Reading a minibinder interface on arylamine N-acetyltransferase

A tryptophan on a loop, its broad ring next to a glycine, is the landmark of this site on arylamine N-acetyltransferase from Chryseobacterium. The binder is a helical miniprotein of 80 residues. All structures and binding changes here are computed, not measured.

Target: MNASDLEKYLERIHFSGIPEMNMETLKKIHQLHPKHIPFENIDPYTEKVPSLNADDVFKKLVVESRGGYCYEQNLLLSEVLKYLGFNVKLQLGRVVWGRQEDSVAAQTHLLLIVDFEDKKYVVDCGFGTATLTSPILLNEEDQQQTPNGIFKVSHRENTYILWMWKEQWLPVYRFIPEHVELIDLEISNWYLSTHPDSHFKNKLILSKVDENARYTYTDHILNIRSDDGAKESVTIENDIQLYEILFNTFGLKENAIEALKSKVRIW

Starting binder, the first running best: MPDVTAEALAEVFKRENGKPDLSLETARERLIEVLRETGRGEELAKLSEEEIDQAARYAIALSDFDGVELIFDADAAGAR

Predicted starting complex, target first:
Amino acid sequence: MNASDLEKYLERIHFSGIPEMNMETLKKIHQLHPKHIPFENIDPYTEKVPSLNADDVFKKLVVESRGGYCYEQNLLLSEVLKYLGFNVKLQLGRVVWGRQEDSVAAQTHLLLIVDFEDKKYVVDCGFGTATLTSPILLNEEDQQQTPNGIFKVSHRENTYILWMWKEQWLPVYRFIPEHVELIDLEISNWYLSTHPDSHFKNKLILSKVDENARYTYTDHILNIRSDDGAKESVTIENDIQLYEILFNTFGLKENAIEALKSKVRIW
Amino acid sequence: MPDVTAEALAEVFKRENGKPDLSLETARERLIEVLRETGRGEELAKLSEEEIDQAARYAIALSDFDGVELIFDADAAGAR
Repeated sequence: MNASDLEKYLERIHFSGIPEMNMETLKKIHQLHPKHIPFENIDPYTEKVPSLNADDVFKKLVVESRGGYCYEQNLLLSEVLKYLGFNVKLQLGRVVWGRQEDSVAAQTHLLLIVDFEDKKYVVDCGFGTATLTSPILLNEEDQQQTPNGIFKVSHRENTYILWMWKEQWLPVYRFIPEHVELIDLEISNWYLSTHPDSHFKNKLILSKVDENARYTYTDHILNIRSDDGAKESVTIENDIQLYEILFNTFGLKENAIEALKSKVRIW
Repeated sequence: MPDVTAEALAEVFKRENGKPDLSLETARERLIEVLRETGRGEELAKLSEEEIDQAARYAIALSDFDGVELIFDADAAGAR
């Protein structure tokens, strides 16, 4: 990544001002990224293994105005933060969302650990609807307020668990801090994008999170969940309506629509 | 919660997507209905009333979120 690449990324996420290696910049990027670069699984849904090459990820998510799923999102964010001088470590986690915190799960989610001023932060713009929109302290077990919800990180032996508050504590993912190599990501990416039972192959999923609401498309429904508790759902009945929300809600362009045409949907 | 309950929660969630908020009573009924319709009546019979109520409350909490990596991912279904 060079200075021109950083400038294009900052424009992509509507970042104003001069980025510096400080908490203000980290928080601002973490909030703007999932607002402007949506979660989307179009490539695996259309029988394509997403590239994890840094230049390919940058081209797709920044130059071509596509989104991606957790690997692409957090690899891009990691490259940006490293270029700004942050100390960033890749971490794989076991997804337990909708299950028990100790359920059997593979290490299929990529998140980041950022060291800053002798503290460690969980950074993650790639979990989709339930993604963080702010760094949170790794070693603080009290609840932590973020722009898009209340989270906490518990520590049991060597295991860390991310929790989200929604009327009760919901487990999101767990991990044991360990060095991650790119080949570990390639294996997990190949597994999630090619396995016949992967929901990323079998369902079209789009989401974004901004300062007002969470937006999620799955199973022919666009759900809008405002932070003040308001709920709205829109049934999508045909490809034309789907393409309209790709443009209007998720900010995707004609190239995303063209990618989707390779797969026939039943309405 | 048992893994079979998690699968039923995802089906309840799918069926209730786009509908008004679930009451605890309705979520409980939907969970039982899904377990019977999908041939998991024996698994249903093993659940206590408290386990069913806990699963229903969990379904209500999840109904606001369509998470990326739901429990029916291949890695959650016993690594097949």

Binder Asn17 packs against target Ile221 and hydrogen-bonds to Asn223. Binder Val68 grazes target His199 and Ile205, and binder Ala74 has no steady contact. Would Asn17Ala + Val68Asp + Ala74Val be predicted to bind less well than the running best?

Result: Yes, less well. The mutant cannot be placed reliably, so contacts offer no explanation, though burying a charge at position 68 could be costly.

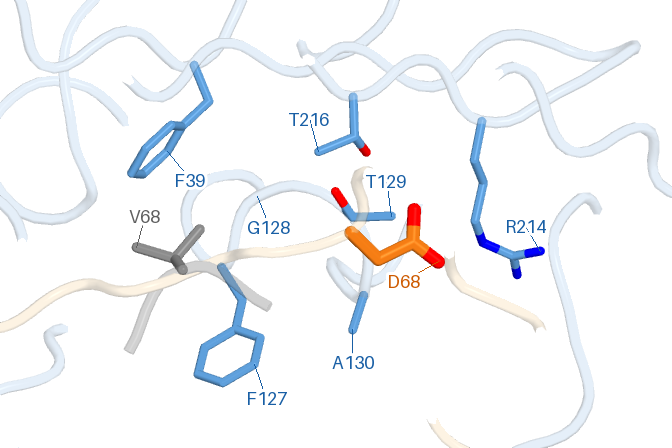
Val68Asp laid onto the earlier pose near target Phe39, Phe127 and Thr129, with the old side chain gray, the new orange and the target blue. In every panel, a dashed line is a polar contact in that particular model; a bond that most other predictions lack is treated as absent in the text.

Binder Tyr58, in helix 4, lies against target Gly98, Arg99, Leu170 and Pro171 and hydrogen-bonds to the Arg99 backbone. Binder Arg30 has no steady partner. Assume Arg30Glu + Tyr58Glu is introduced. Is binding predicted to drop?

Result: No, it is predicted to stay level, and the edits are set aside. Glu58 only brushes target Gln100 and Gln168. New contacts elsewhere, including a salt bridge from binder Asp21 to target Arg225, may compensate.

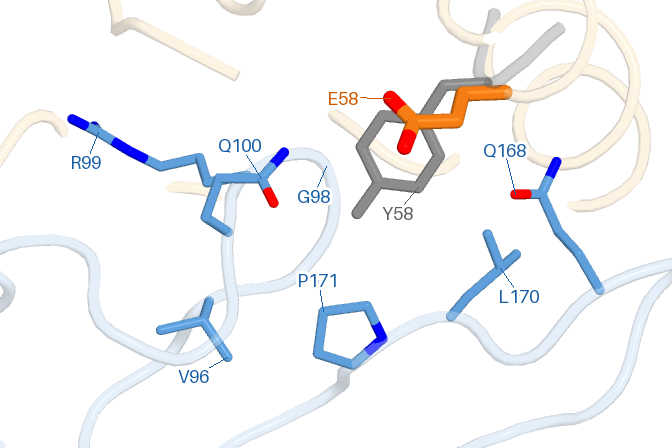
Tyr58Glu beside target Gly98, Arg99 and Leu170.

Binder Ile71, in helix 5, just reaches target Trp97. Does Tyr58Gly + Ile71Leu, which also removes the tyrosine's ring, bring stronger predicted binding?

Result: No, it matches the running best, which stays. The pose shifts, Leu71 meets target Val95 and binder Phe13 meets target Trp97, perhaps offsetting the lost ring.

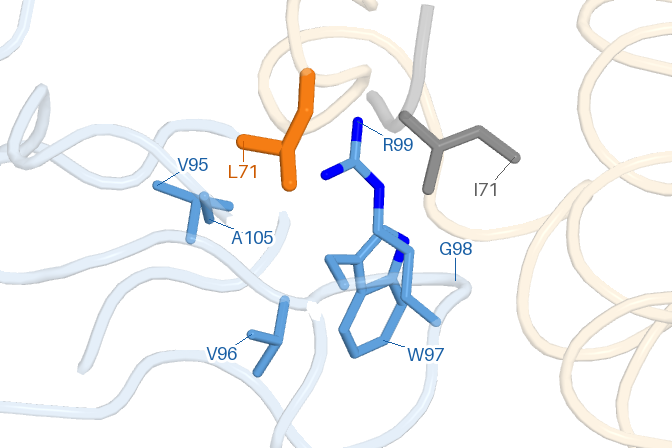
Ile71Leu beside target Val95 and Trp97.

Binder Leu62, in helix 4, rests on target Trp97 and Gly98, while binder Asn17 still bonds to target Asn223. Should we expect Asn17Ala + Leu62Ile to leave binding intact, or change it?

Result: Predicted binding is intact, and neither edit is kept. Ile62 holds the same partners and adds target Leu170. Ala17 loses contact, but the backbone of binder Gly18 bonds to target Asn223, possibly standing in for it.

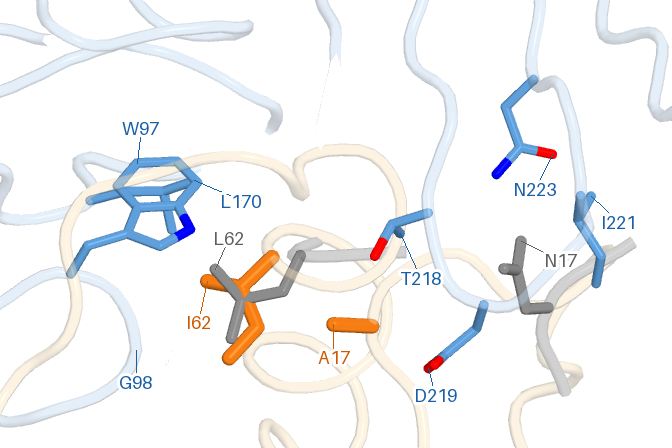
Leu62Ile and Asn17Ala with target Trp97, Gly98, Ile221 and Asn223.

Binder Phe65, on the loop after helix 4, nestles among target Trp97, Thr129, Met164, Lys166 and Arg214. Binder Leu62 also leans on that tryptophan, and Gly67 skims it. How is predicted binding affected by Leu62Gln + Phe65Trp + Gly67Leu?

Result: Negatively, and no dependable pose emerges. A crowded pocket, a polar group on a greasy surface or a stiffer loop could each be responsible.

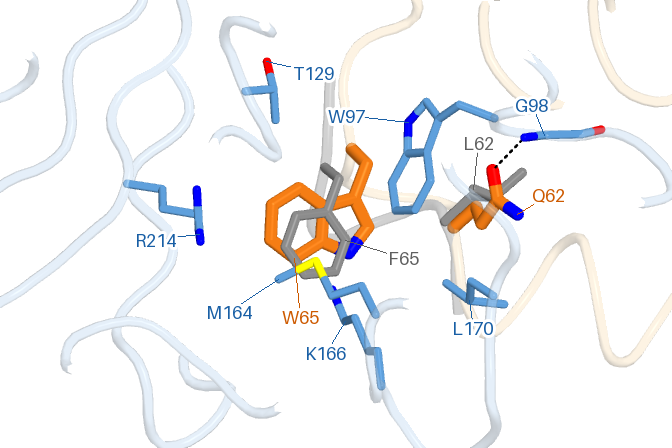
Phe65Trp and Leu62Gln with target Trp97, Met164 and Arg214.

Binder Leu9 lightly touches target Gly98, and binder Asp73 hydrogen-bonds to target His199. Would Leu9Val + Asp73Met be expected to bind less well?

Result: No, about as well, so the running best stands. Neither new side chain holds a contact, while binder Asp3 gains a hydrogen bond to target Gln100. The histidine bond appears dispensable.

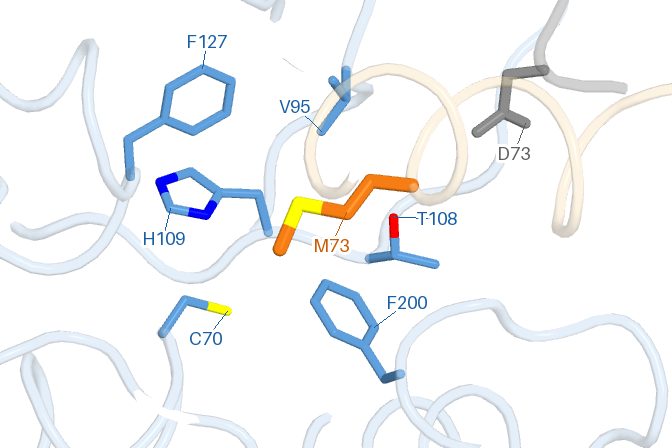
Asp73Met near target Val95, Phe127 and Phe200, with the old binder laid onto the new pose.

Binder Ala61 sits against target Lys166 and Leu170, sharing that leucine with binder Tyr58. Binder Asp75 has no lasting contact. Assume Tyr58Glu + Ala61Arg + Asp75Ser is introduced. Is binding predicted to drop?

Result: Yes, it is predicted to drop, and the pose is uncertain. Glu58 was tolerated before, so suspicion falls on its companions or the combination. Arg61 might repel target Lys166.

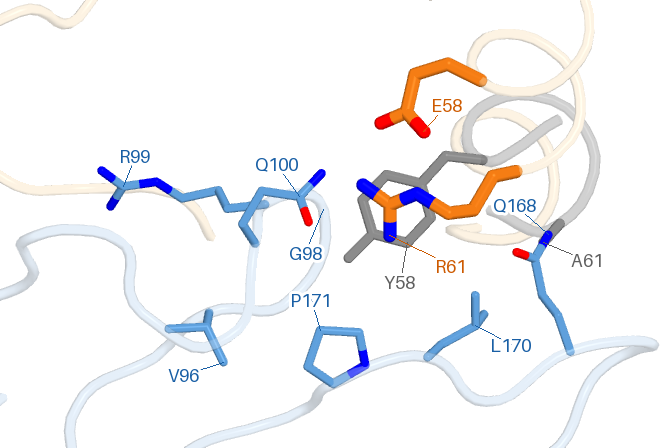
Tyr58Glu and Ala61Arg near target Arg99, Gln168 and Leu170.

Binder Ala61 still touches target Lys166 and Leu170, and binder Asp73 still bonds to target His199. Does Ala61Ile + Asp73Gly strengthen modelled binding?

Result: No, it matches the running best and is not adopted. Ile61 adds packing against target Gln168, but binder Arg57 loses its backbone bond to that residue, which suggests an even trade.

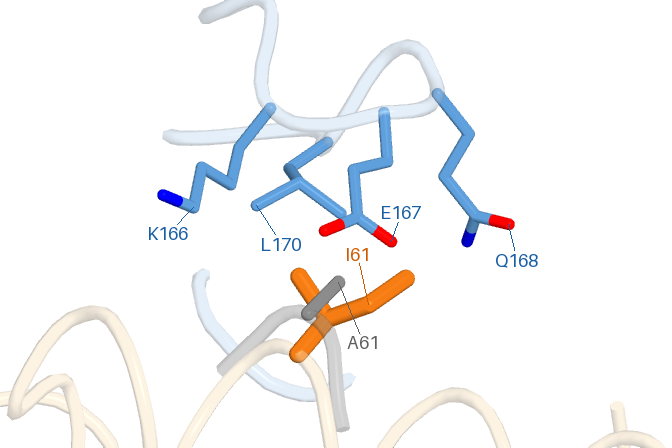
Ala61Ile beside target Lys166, Gln168 and Leu170.

Binder Phe72, in helix 5, grazes target Asp197, and Gly78, in the binder's tail, has no steady partner. Should we expect Phe72Leu + Gly78Ala to leave binding intact, or change it?

Result: Predicted binding changes greatly for the better, making this the running best. Leu72 has no steady contact and Ala78 only brushes target Arg99, so their contacts do not explain the gain. The effect may be indirect, since binder Asp21 and Asp66 gain salt bridges to target Arg225 and Lys231, respectively.

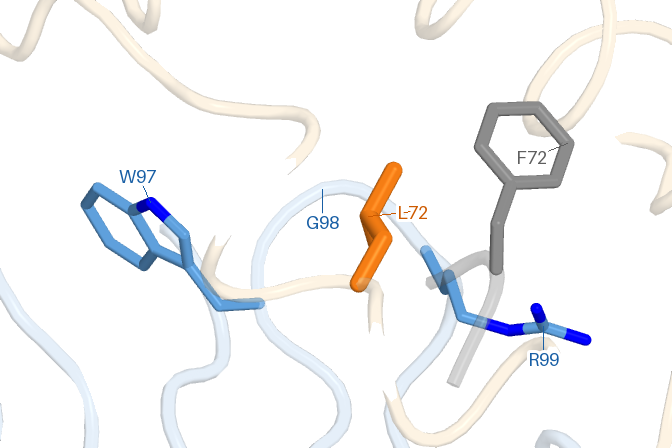
Phe72Leu near target Trp97, Gly98 and Arg99, with the old binder laid onto the new pose.

Binder Ile71 now rests on target Trp97, while binder Asp73 skims target Leu192 and His199. How is predicted binding affected by Ile71Tyr + Asp73Ala?

Result: Positively, and both edits carry forward. Tyr71 lies against target His199, Phe200, Lys203 and Ile205, and Ala73 takes over the contact with target Trp97. Helix 5 seems to settle differently, giving the ring a broad surface to cover.

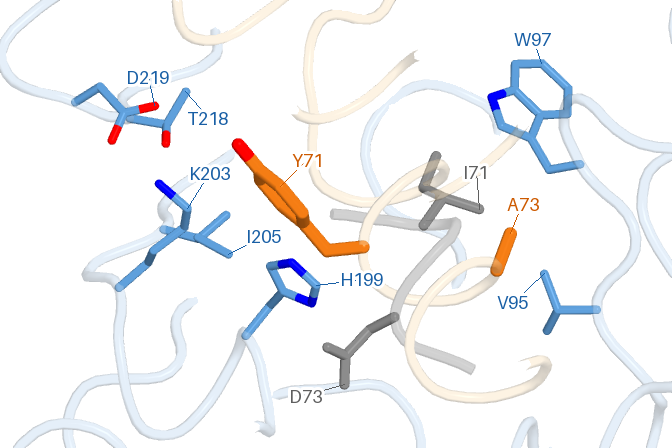
Ile71Tyr and Asp73Ala with target Trp97, His199, Lys203 and Ile205.

Binder Asn17 touches target Ile221 and bonds to Asn223 and the Thr218 backbone. Binder Ser23 and Ala59 lack steady contacts. Would Asn17Arg + Ser23Thr + Ala59Leu be predicted to bind less well?

Result: No, better, and it becomes the running best. Arg17 hydrogen-bonds to the backbones of target Thr216, Thr218 and Ile221. Arginine's reach and multiple donors suit backbone carbonyls, making it the likeliest contributor, though it is not tested alone. The other new side chains make no steady contact.

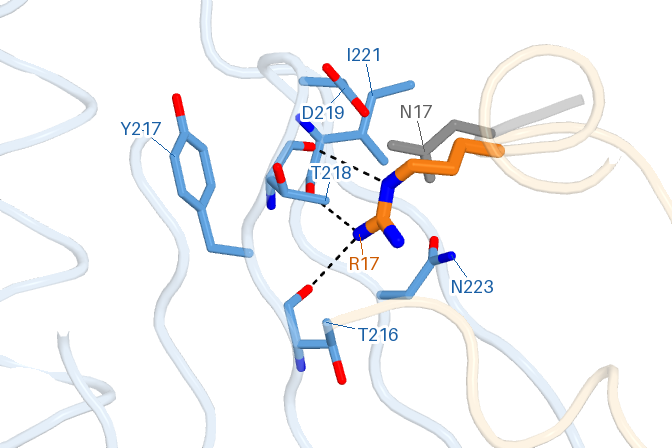
Asn17Arg beside target Thr216, Thr218 and Ile221.

Binder Asp75 now tucks against target Leu192, Ser198 and Phe200, with hydrogen bonds to Tyr191, Ser198 and His199. The backbone of binder Ser63 bonds to target Arg225. Assume Ser63Ala + Asp75Tyr is introduced. Is binding predicted to drop?

Result: Yes, it is predicted to drop sharply. Ala63 keeps the backbone bond. Tyr75 lies against target Tyr191, Leu192, Asp197 and Ser198 but makes none of the aspartate's hydrogen bonds, the probable cause of the loss.

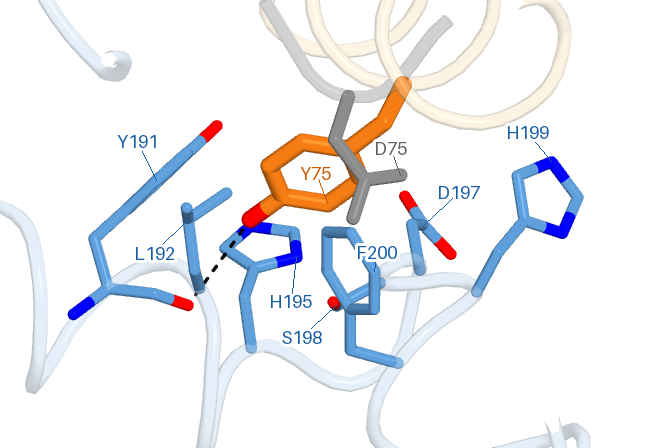
Asp75Tyr among target Tyr191, Ser198 and His199.

Binder Tyr58 covers target Gly98, Arg99 and Leu170, and binder Val68 meets target Phe39, Gly128 and Ile205. Binder Thr5 has no regular partner. Does Thr5Ser + Tyr58Asn + Val68Ala bring stronger predicted binding?

Result: Yes, and all three edits are kept. Asn58 hydrogen-bonds to target Gln168 and the Gly98 backbone, while Ala68 retains target Phe39. Smaller side chains may let the helices seat better, but their shares cannot be separated.

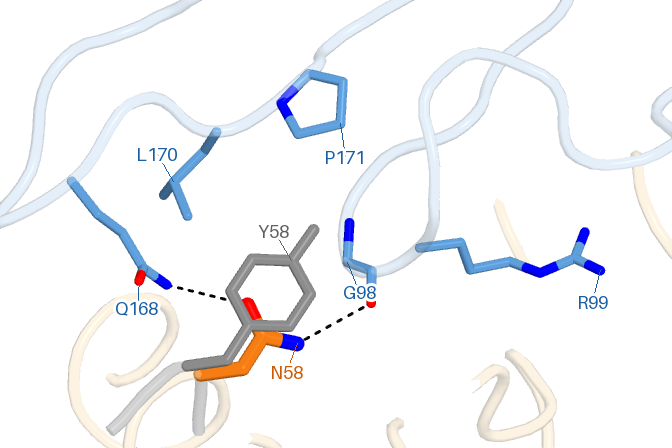
Tyr58Asn beside target Gly98 and Gln168.

Binder Leu62 remains on target Trp97 and Gly98. Binder Asp66 bonds to target Thr216 and Asn223, and binder Ala74 grazes target His199. Should we expect Leu62Glu + Asp66Tyr + Ala74Ser to leave binding intact, or change it?

Result: Predicted binding changes much for the worse, with no trustworthy pose. Plausible causes are a charge pressed against the tryptophan and a bulky ring replacing a compact hydrogen-bond acceptor.

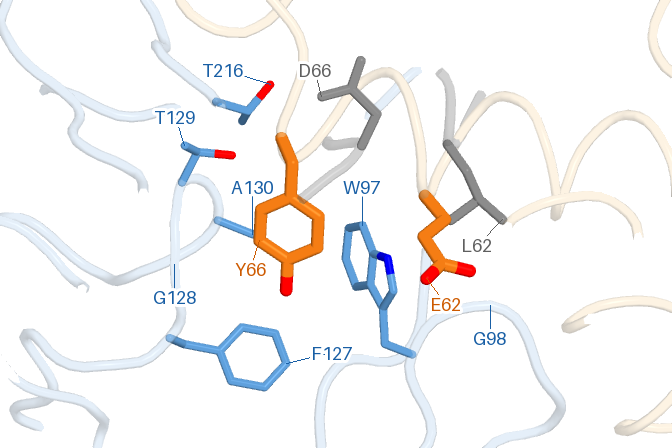
Asp66Tyr and Leu62Glu laid onto the earlier pose near target Trp97, Gly98 and Thr216.

Binder Arg80, at the chain's end, lies along target Tyr191, His195 and Asp197, bonding to the tyrosine and the aspartate's backbone. Binder Leu62 still covers target Trp97 and Gly98. How is predicted binding affected by Leu62Tyr + Arg80Ile?

Result: Very negatively. Tyr62 keeps its packing and bonds to the target Gly98 backbone, but binder Asn58 loses its bond there, and Ile80 holds no steady contact. Either the released tail or crowding by the ring could be to blame.

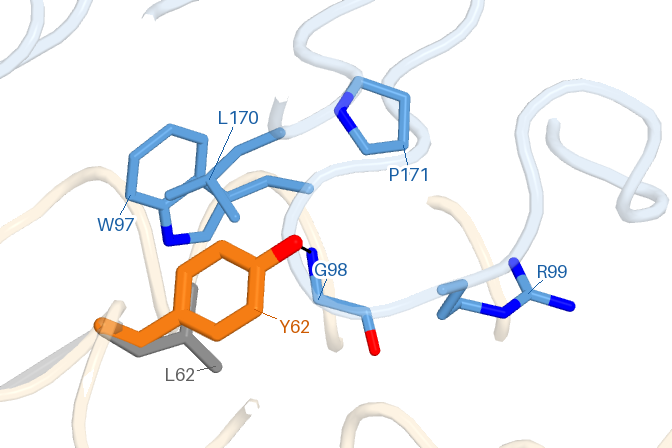
Leu62Tyr beside target Trp97, Gly98 and Leu170.

The best design overall carries Thr5Ser + Asn17Arg + Ser23Thr + Tyr58Asn + Ala59Leu + Val68Ala + Ile71Tyr + Phe72Leu + Asp73Ala + Gly78Ala. It is predicted to bind far better than the start, through a confidently modelled interface.

Final binder: MPDVSAEALAEVFKRERGKPDLTLETARERLIEVLRETGRGEELAKLSEEEIDQAARNLIALSDFDGAELYLAADAAAAR

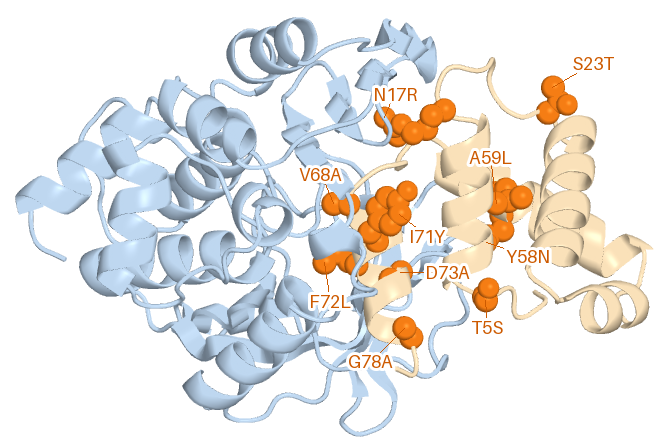
The final complex, with the target pale blue, the binder pale orange and side chains that differ from the start as orange spheres.

The predictions favor nonpolar cover for target Trp97, supplied by binder Leu62, Phe65 and Ala73. Along helix 5, they favor an aromatic residue at 71 and a leucine at 72 against target Phe200, plus an aspartate at 75 bonding to target Ser198 and His199. Binder Glu69, never edited, bonds to the backbones of target Thr129 and Ala130.

Around that core, the favored design is polar. Binder arginines at 17 and 80 and an asparagine at 58 reach the target's backbone. Binder aspartates at 21 and 64 pair with the target's basic patch of Lys166, Arg225 and Lys231, and binder Asp66 bonds to target Thr216 and Asn223.

The predictions disfavor mutants with glutamine, glutamate or tyrosine at binder position 62, extra bulk at 65 to 67, arginine at 61, aspartate at 68, or lost hydrogen bonds at 75 and 80. Each of these comes with other edits, so each warning remains an inference.